The target is uracil-DNA glycosylase from Myxococcia: MASKQCPHAADCPLFAAFQVRAFLRIWQMNYCDATFERCVRYQRIVEGKEVPLSLMPNGKQLPDLGAPKKE

The starting antibody Fv, numbered sequentially along each chain, is: VH: QVQLQESGPGLVKPSETLSLTCSVSGASMEYYLWIWIRQPAGKGLEWIGRFLFGEPADYNPSLRSRVTMSVDTSKNQFSLKLTSVTAADTAVYYCARYDLRIYADYSKLYWGQGTLVTVSS VL: DIQMTQSPATLSASVGDRVSITCRASQSDEDYLAWYQQKPGKAPKLLIYKASNLESGVPSRFSGSGSGSEFTLTISSLQPDDFAIYYCQQDDGDDDTFGQGTKVEIK

A model of the two together, with the target as the first chain:
């Protein structure tokens, strides 16, 4: 049986950076382990474009990753 | 300042549908993980369901067949429906929010006030 | 699946006692564990985050320790305001993130 998982799942920085497993599970269930071609991060990789950490699989961009304590 | 407030009927008859709404003030719903949690009297906490705005919800397998969550962005609210209730569904129900920011050294879970729902004839 | 086993289920103690509550994870996790206090009719209140960090406004008699699979909440000198139920919670949003609770009672 061929794998249905995204070929970039192992090196996707979302899973190293975000600490809320429930959040990551939503991406796995609906993108990474499903029709991963829908993932905007995957699409940009295929197109040779930059993929910022704030870009979610659904195309929304988180406005705040939690800046380090400022001055 | 972010505040979460649960609302809905405090009494629900057996076999009917429990409906609750969480009103959110002080924050946009688009950038957080939103959760319903309940606590039966004298028992531990049990998560019910959670969602990221714009995505299908992830439900506790023990409740999945009876639970639906929804969101109304015009009112900044998200809701819970639990069908076919019994006395075992009597509990305090909390809405909550997970903060998704990765650079801060603080707890990520923020709770609403809680509302008691009693399932009784 | 991570399961949180909390002990004891009930702890009877007197004002001034040093008490400890243990939370054991079925799987080794880093330090993403929280401790909550809950009083009747109220939402859980955060005491400790990331295993050992005291939340702002929480009295210094509360402390958290441990890592990996075993964590401890300690109250160094129990006060009347501390009689409550205490929960541990894996702050990673997993399915089985809460312990079953420990009730601390007056004896």
């Amino acid at each position: 049986m061929a794998s249905k998982q995204c070929p970039h799942a192992a090196d996707c920085p979302l899973f190293a950076a975000f600490q809320v497993r429930a959040f990551l599970r939503i991406w796995q269930m609906n993108y990474c382990d499903a029709t991963f071609e829908r993932c905007v991060r995957y699409q940009r990789i295929v197109e040779g474009k930059e993929v910022p950490l704030s870009l979610m699989p659904n195309g929304k961009q988180l406005p705040d990753l939690g800046a380090p304590k400022k001055e | 300042q972010v505040q979460l407030q649960e609302s809905g009927p405090g009494l629900v008859k057996p076999s009917e549908t429990l409906s609750l709404t969480c009103s959110v003030s002080g924050a946009s719903m688009e950038y957080y993980l939103w959760i319903w949690i309940r606590q039966p009297a004298g028992k531990g906490l049990e998560w019910i369901g959670r969602f990221l705005f714009g995505e299908p919800a992830d439900y506790n397998p023990s409740l999945r067949s009876r639970v639906t969550m929804s969101v109304d962005t015009s009112k900044n609210q998200f809701s819970l429906k639990l069908t076919s209730v019994t006395a075992a569904d009597t509990a305090v129900y909390y809405c909550a929010r997970y903060d998704l920011r990765i650079y801060a050294d603080y707890s990520k879970l923020y709770w609403g006030q809680g509302t008691l729902v009693t399932v009784s004839s | 699946d991570i399961q949180m086993t909390q002990s004891p289920a009930t702890l009877s103690a007197s004002v001034g006692d040093r008490v400890s509550i243990t939370c054991r994870a079925s799987q080794s996790d880093e330090d993403y564990l929280a401790w909550y206090q809950q009083k009747p009719g109220k939402a859980p209140k955060l005491l400790i985050y990331k295993a050992s960090n005291l939340e702002s406004g929480v009295p210094s008699r509360f402390s958290g320790s441990g890592s990996g699979s075993e964590f401890t909440l300690t109250i160094s000198s129990l006060q009347p305001d501390d009689f409550a139920i205490y929960y541990c919670q894996q702050d990673d949003g997993d399915d089985d993130t809460f312990g079953q609770g420990t009730k601390v009672e007056i004896k």

All structures, and all verdicts on whether a change helps or harms binding, are computed rather than measured.

The first round pairs heavy D58->Y with light G93->F, and with both in place the complex is predicted to be less stable. Two largely idle positions become engaged: the tyrosine meets target M29 and hydrogen-bonds to N30, while the phenylalanine lies against target A22, R25, I26 and M29. However, heavy L33 loses target A22 and heavy E55 loses target W27, so the added bulk may unsettle the existing fit.

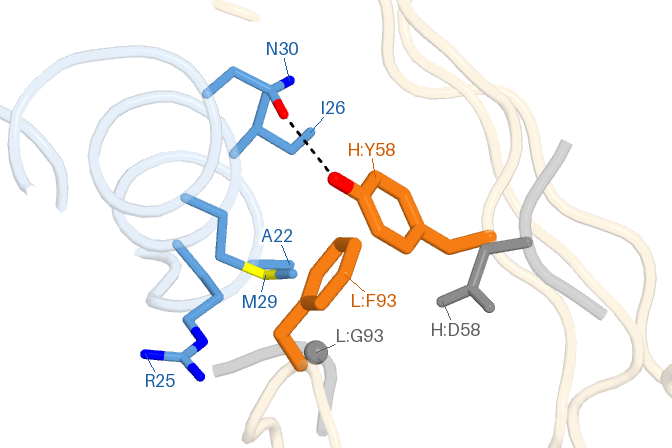
Light G93->F and heavy D58->Y, with old side chains gray, new ones orange, and target A22, R25, I26, M29 and N30 blue. These views use one predicted model apiece and draw its polar contacts as dashes; the text follows the consensus of the predictions, so the two can differ.

Predicted affinity after heavy Y103->F and light G93->L stands about level with that of the starting design. The heavy-chain ring trades target G66 and A67 for A17 and L53, keeping P68, while the leucine only grazes target R21. The tyrosine hydroxyl appears dispensable, but neither swap is kept.

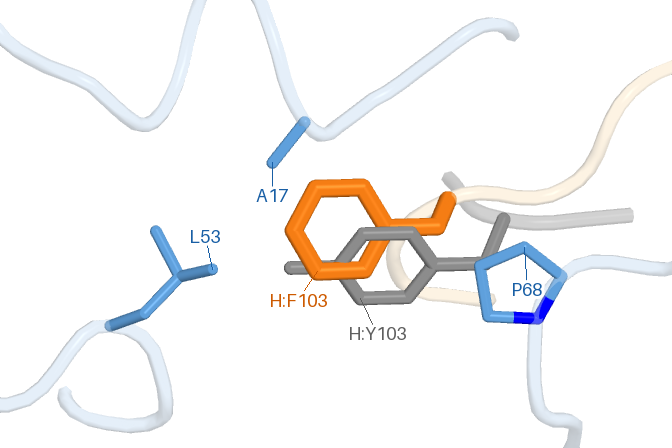
Heavy Y103->F with target A17, L53 and P68.

If heavy E55->W were made, binding would be expected to suffer severely. The glutamate rests against target I26, W27 and Y31 and hydrogen-bonds to target Y31 and N58. With tryptophan, the binder cannot be placed reliably. A large ring presumably cannot replace a carboxylate that accepts hydrogen bonds.

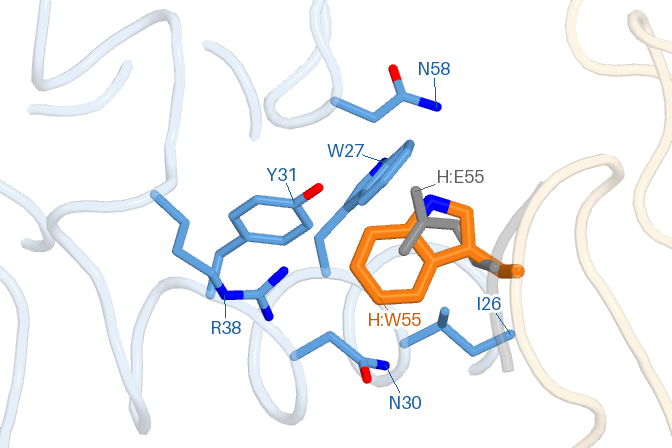
Heavy E55->W with target I26, W27, Y31 and N58.

From what the model says, heavy D99->N with heavy I102->L likely enhances binding. Heavy residue 99 stays at the margin of the interface. The leucine keeps target F18 and L65 and reaches L53 and L62, giving up A17 and a backbone hydrogen bond to L65. Heavy Y103 also gains target L53. Leucine's branching may suit this hydrophobic pocket, though the two effects cannot be separated. Both swaps are carried forward.

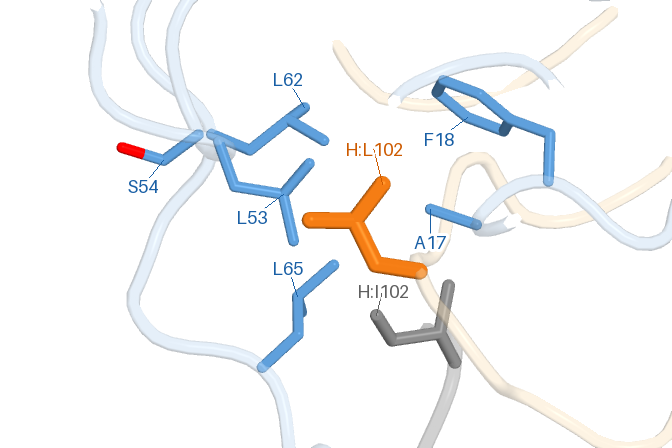
Heavy I102->L with target F18, L53, L62 and L65.

Assuming the binder acquires heavy L100->N, the complex is predicted to be far less stable than with the best design so far. The leucine nestles among target F18, F23 and L62, whereas asparagine merely brushes V20 and F23. Neighbouring heavy L102 and Y103 both lose target L53. A polar amide seems a poor match for this greasy surface.

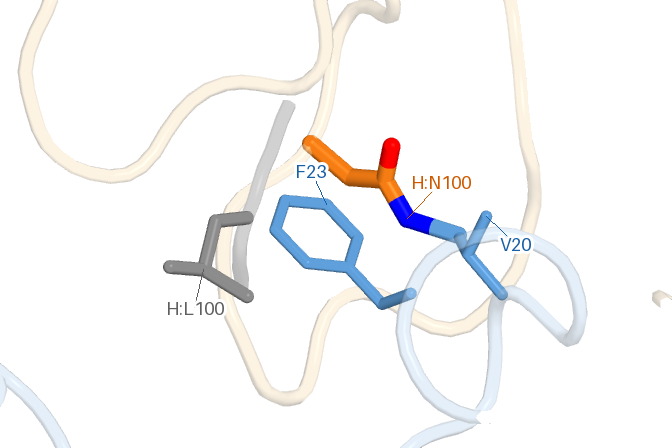
Heavy L100->N with target V20 and F23.

Computed affinity after heavy A104->T and light D91->Y stands below that of the best design so far. Heavy residue 104 skims target Q19 in either form. The light-chain aspartate hydrogen-bonds to the backbone of target R21 and A22, while tyrosine manages only a main-chain bond to R21 and contact with V20. Light D94 also loses its salt bridge to target R25. A small carboxylate probably suits the backbone at the start of this helix better.

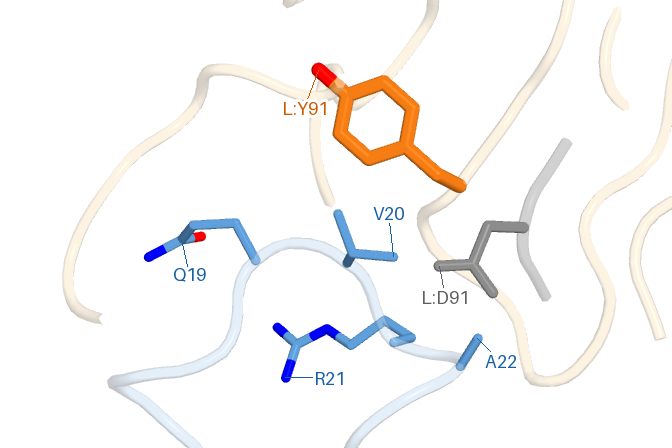
Light D91->Y with target Q19, V20, R21 and A22.

If heavy L52->I and heavy L100->M are made together, binding is expected to improve. Isoleucine keeps the same target partners, F23, I26 and W27. Methionine retains target F18, F23 and L62 and extends to W27 and M56, and heavy Y31 gains a hydrogen bond to the backbone of target Q61. The longer, flexible side chain may fill the hollow more fully, although either swap could be responsible. Both are kept.

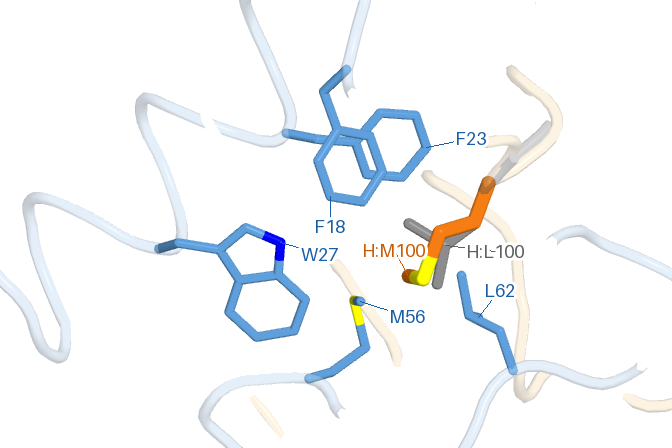
Heavy L100->M with target F18, F23, W27, M56 and L62.

According to the model, heavy R101->L with heavy Y103->W likely diminishes binding greatly. The arginine's contact with target G66 disappears, and leucine finds no lasting replacement. Tryptophan moves to target A67 and P68, abandoning the tyrosine's hold on A17 and L53 and its backbone bond to A17. The larger ring may not fit that site, but either swap could contribute.

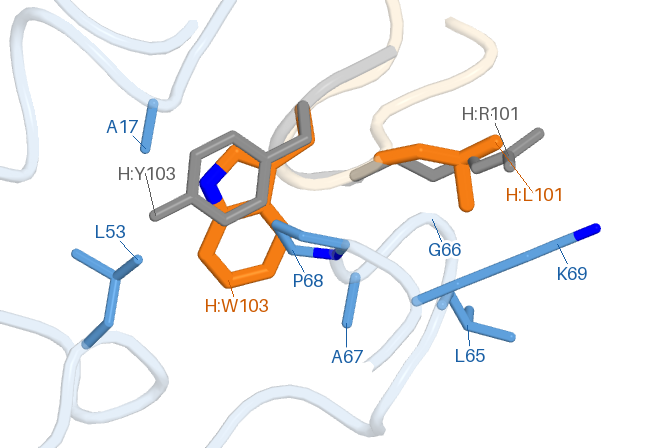
Heavy Y103->W and R101->L with target A17, L53, G66, A67 and P68.

Should the binder acquire heavy L102->F, the modelled complex will be much less stable. The ring keeps target A17, F18, L53 and L62 and adds S54. Yet the backbone bond to target L65, present in the best design so far, is lost, and heavy M100 parts from target M56. The pocket seems to admit a ring only by displacing the loop.

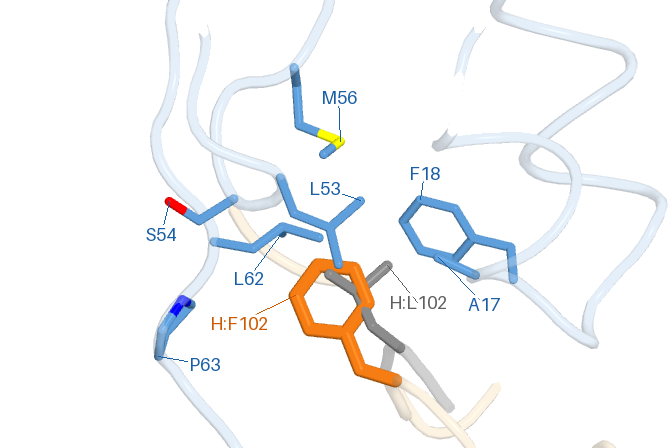
Heavy L102->F with target A17, F18, L53, S54 and L62.

Predicted affinity after heavy E55->G and light E30->D falls far below that of the best design so far. The shorter light-chain acid preserves the salt bridge to target R21. Glycine, however, forfeits the hydrogen bonds to target Y31 and N58, and heavy E30 loses its salt bridge to target K60. Given the earlier tryptophan result, removing heavy E55 is the likelier cause.

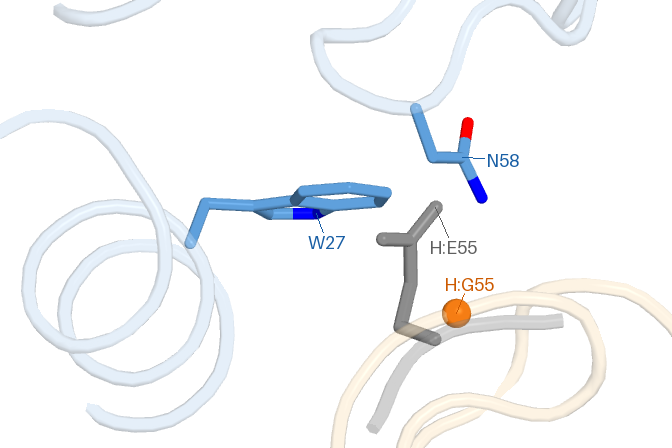
Heavy E55->G with target W27 and N58.

If heavy L33->I and heavy L102->Y were made, modelled binding would be badly compromised. Isoleucine holds target A22 and F23 but releases I26. Tyrosine touches more of the pocket and hydrogen-bonds to the backbone of target L53 and S54, but the bond to L65 goes, and heavy M100 loses target W27 and M56. The resemblance to the phenylalanine round suggests crowding again.

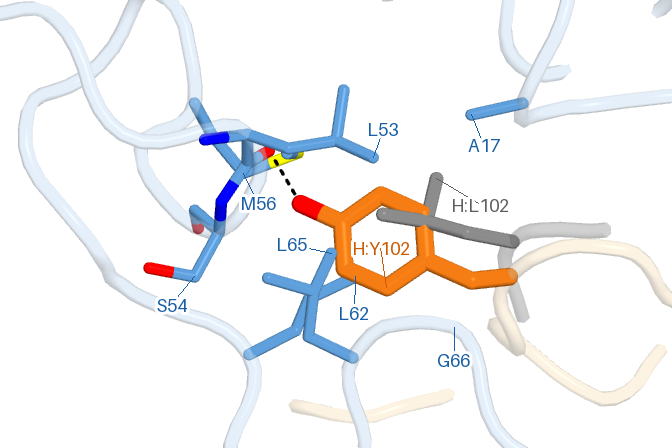
Heavy L102->Y with target A17, L53, S54, M56, L62 and L65.

The model indicates that heavy Y103->G likely weakens binding. Tyrosine leans on target A17 and L53 and shares a backbone hydrogen bond with A17, while glycine scarcely reaches A17 and Q19. Removing the ring probably costs both packing and loop rigidity.

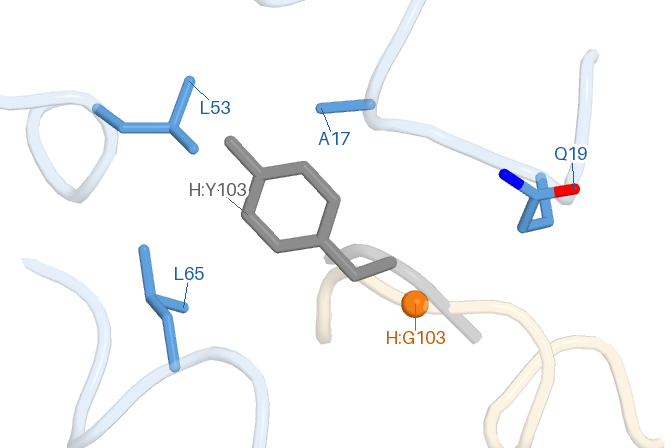
Heavy Y103->G with target A17, Q19, L53 and L65.

Assuming the binder takes on heavy G26->R and light Y32->L, the complex is predicted to be about as stable as before. Heavy residue 26 has no persistent target partner in either form, and leucine lies against target R21 as the tyrosine does. That contact apparently needs no ring. Neither swap is retained.

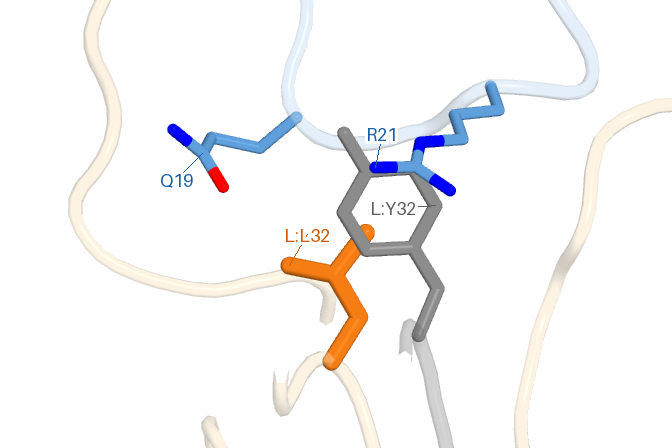
Light Y32->L with target Q19 and R21.

Computed affinity after heavy G54->D stands above that of the best design so far. Neither residue holds a contact with the target, so direct interactions do not explain the gain. Heavy F53 picks up target W27 and heavy Y31 picks up target K60 and Q61, while heavy L33 and M100 lose target I26 and W27, respectively. Replacing glycine may steady the loop. The swap is carried forward.

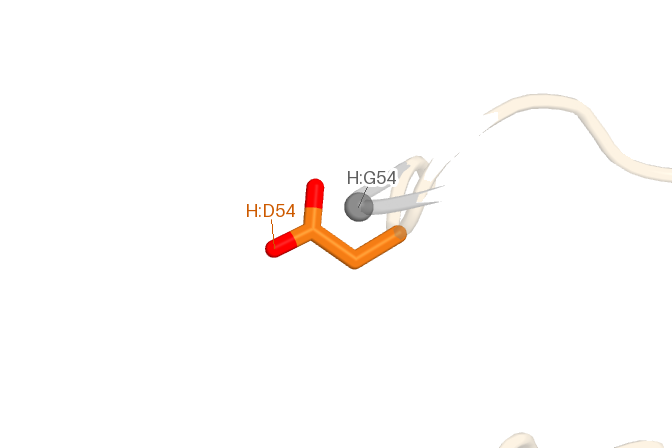
Heavy G54->D, with no target residue near enough to be drawn.

Were heavy Y103->N and light D92->S made, binding would be expected to weaken. Asparagine keeps the backbone bond to target A17 but loses the ring's packing against A17 and L53. The serine just brushes target R21, where aspartate has no regular partner. As with glycine, the missing ring is a plausible cause.

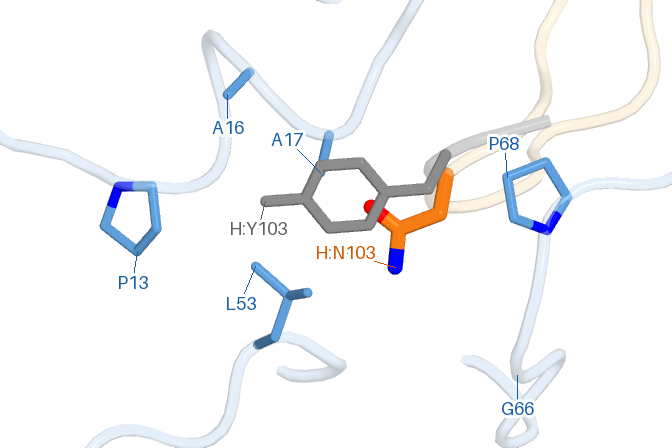
Heavy Y103->N with target A16, A17, L53 and P68.

From what the model says, heavy I52->K with heavy F53->W likely diminishes binding sharply. The isoleucine sits against target F23, I26 and W27, and the phenylalanine against target W27, N58 and K60. The variant yields no trustworthy arrangement, so its contacts are unknown. A charge on a hydrophobic patch, an oversized ring, or both may be responsible.

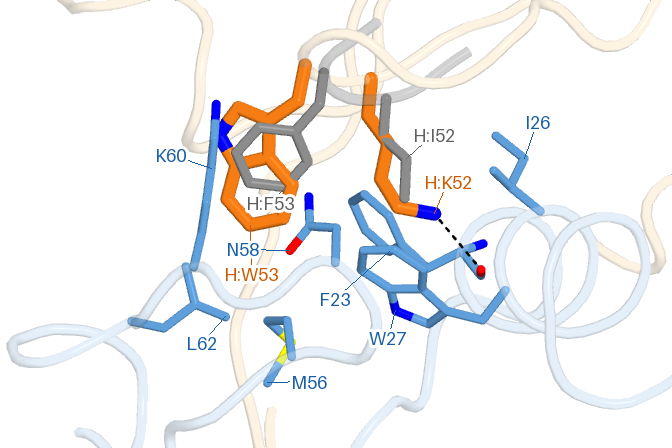
Heavy I52->K and F53->W with target F23, I26, W27, N58 and K60.

The best design overall carries heavy L52->I, G54->D, D99->N, L100->M and I102->L, and is predicted to bind far better than the start: VH: QVQLQESGPGLVKPSETLSLTCSVSGASMEYYLWIWIRQPAGKGLEWIGRFIFDEPADYNPSLRSRVTMSVDTSKNQFSLKLTSVTAADTAVYYCARYNMRLYADYSKLYWGQGTLVTVSS VL: DIQMTQSPATLSASVGDRVSITCRASQSDEDYLAWYQQKPGKAPKLLIYKASNLESGVPSRFSGSGSGSEFTLTISSLQPDDFAIYYCQQDDGDDDTFGQGTKVEIK

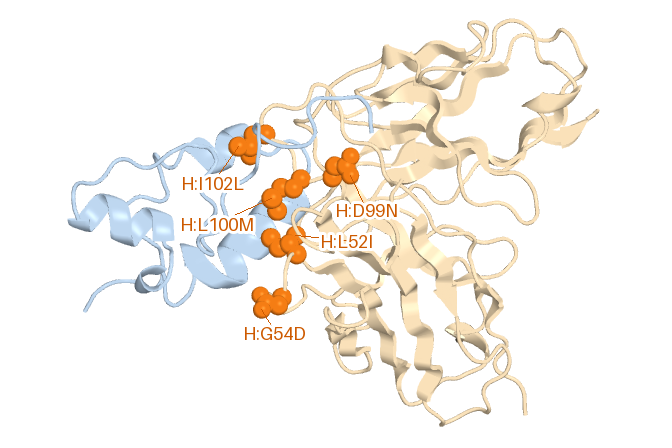
The final complex, with the target pale blue, the binder pale orange and the changed side chains as orange spheres.

For this target, the predictions favor nonaromatic hydrophobic side chains at the centre of the interface: heavy I52 against target F23, I26 and W27, heavy M100 among target F18, F23, M56 and L62, and heavy L102 in the pocket lined by target F18, L53, L62 and L65. At heavy 103 they favor a tyrosine-sized ring against target A17 and L53. Around this core, they favor keeping heavy E55 to hydrogen-bond with target Y31, probably light D91 to meet the backbone of target R21 and A22, and aspartate over glycine at heavy 54.

They argue against a small polar residue at heavy 100, a ring at heavy 102, losing the ring at heavy 103, and giving up the carboxylate at heavy 55. Less certainly, since these swaps come in pairs, they disfavor lysine at heavy 52, tryptophan at heavy 53 or 103, and added rings at heavy 58 and light 93. Extra contacts appear to be a poor bargain when they disturb those already in place.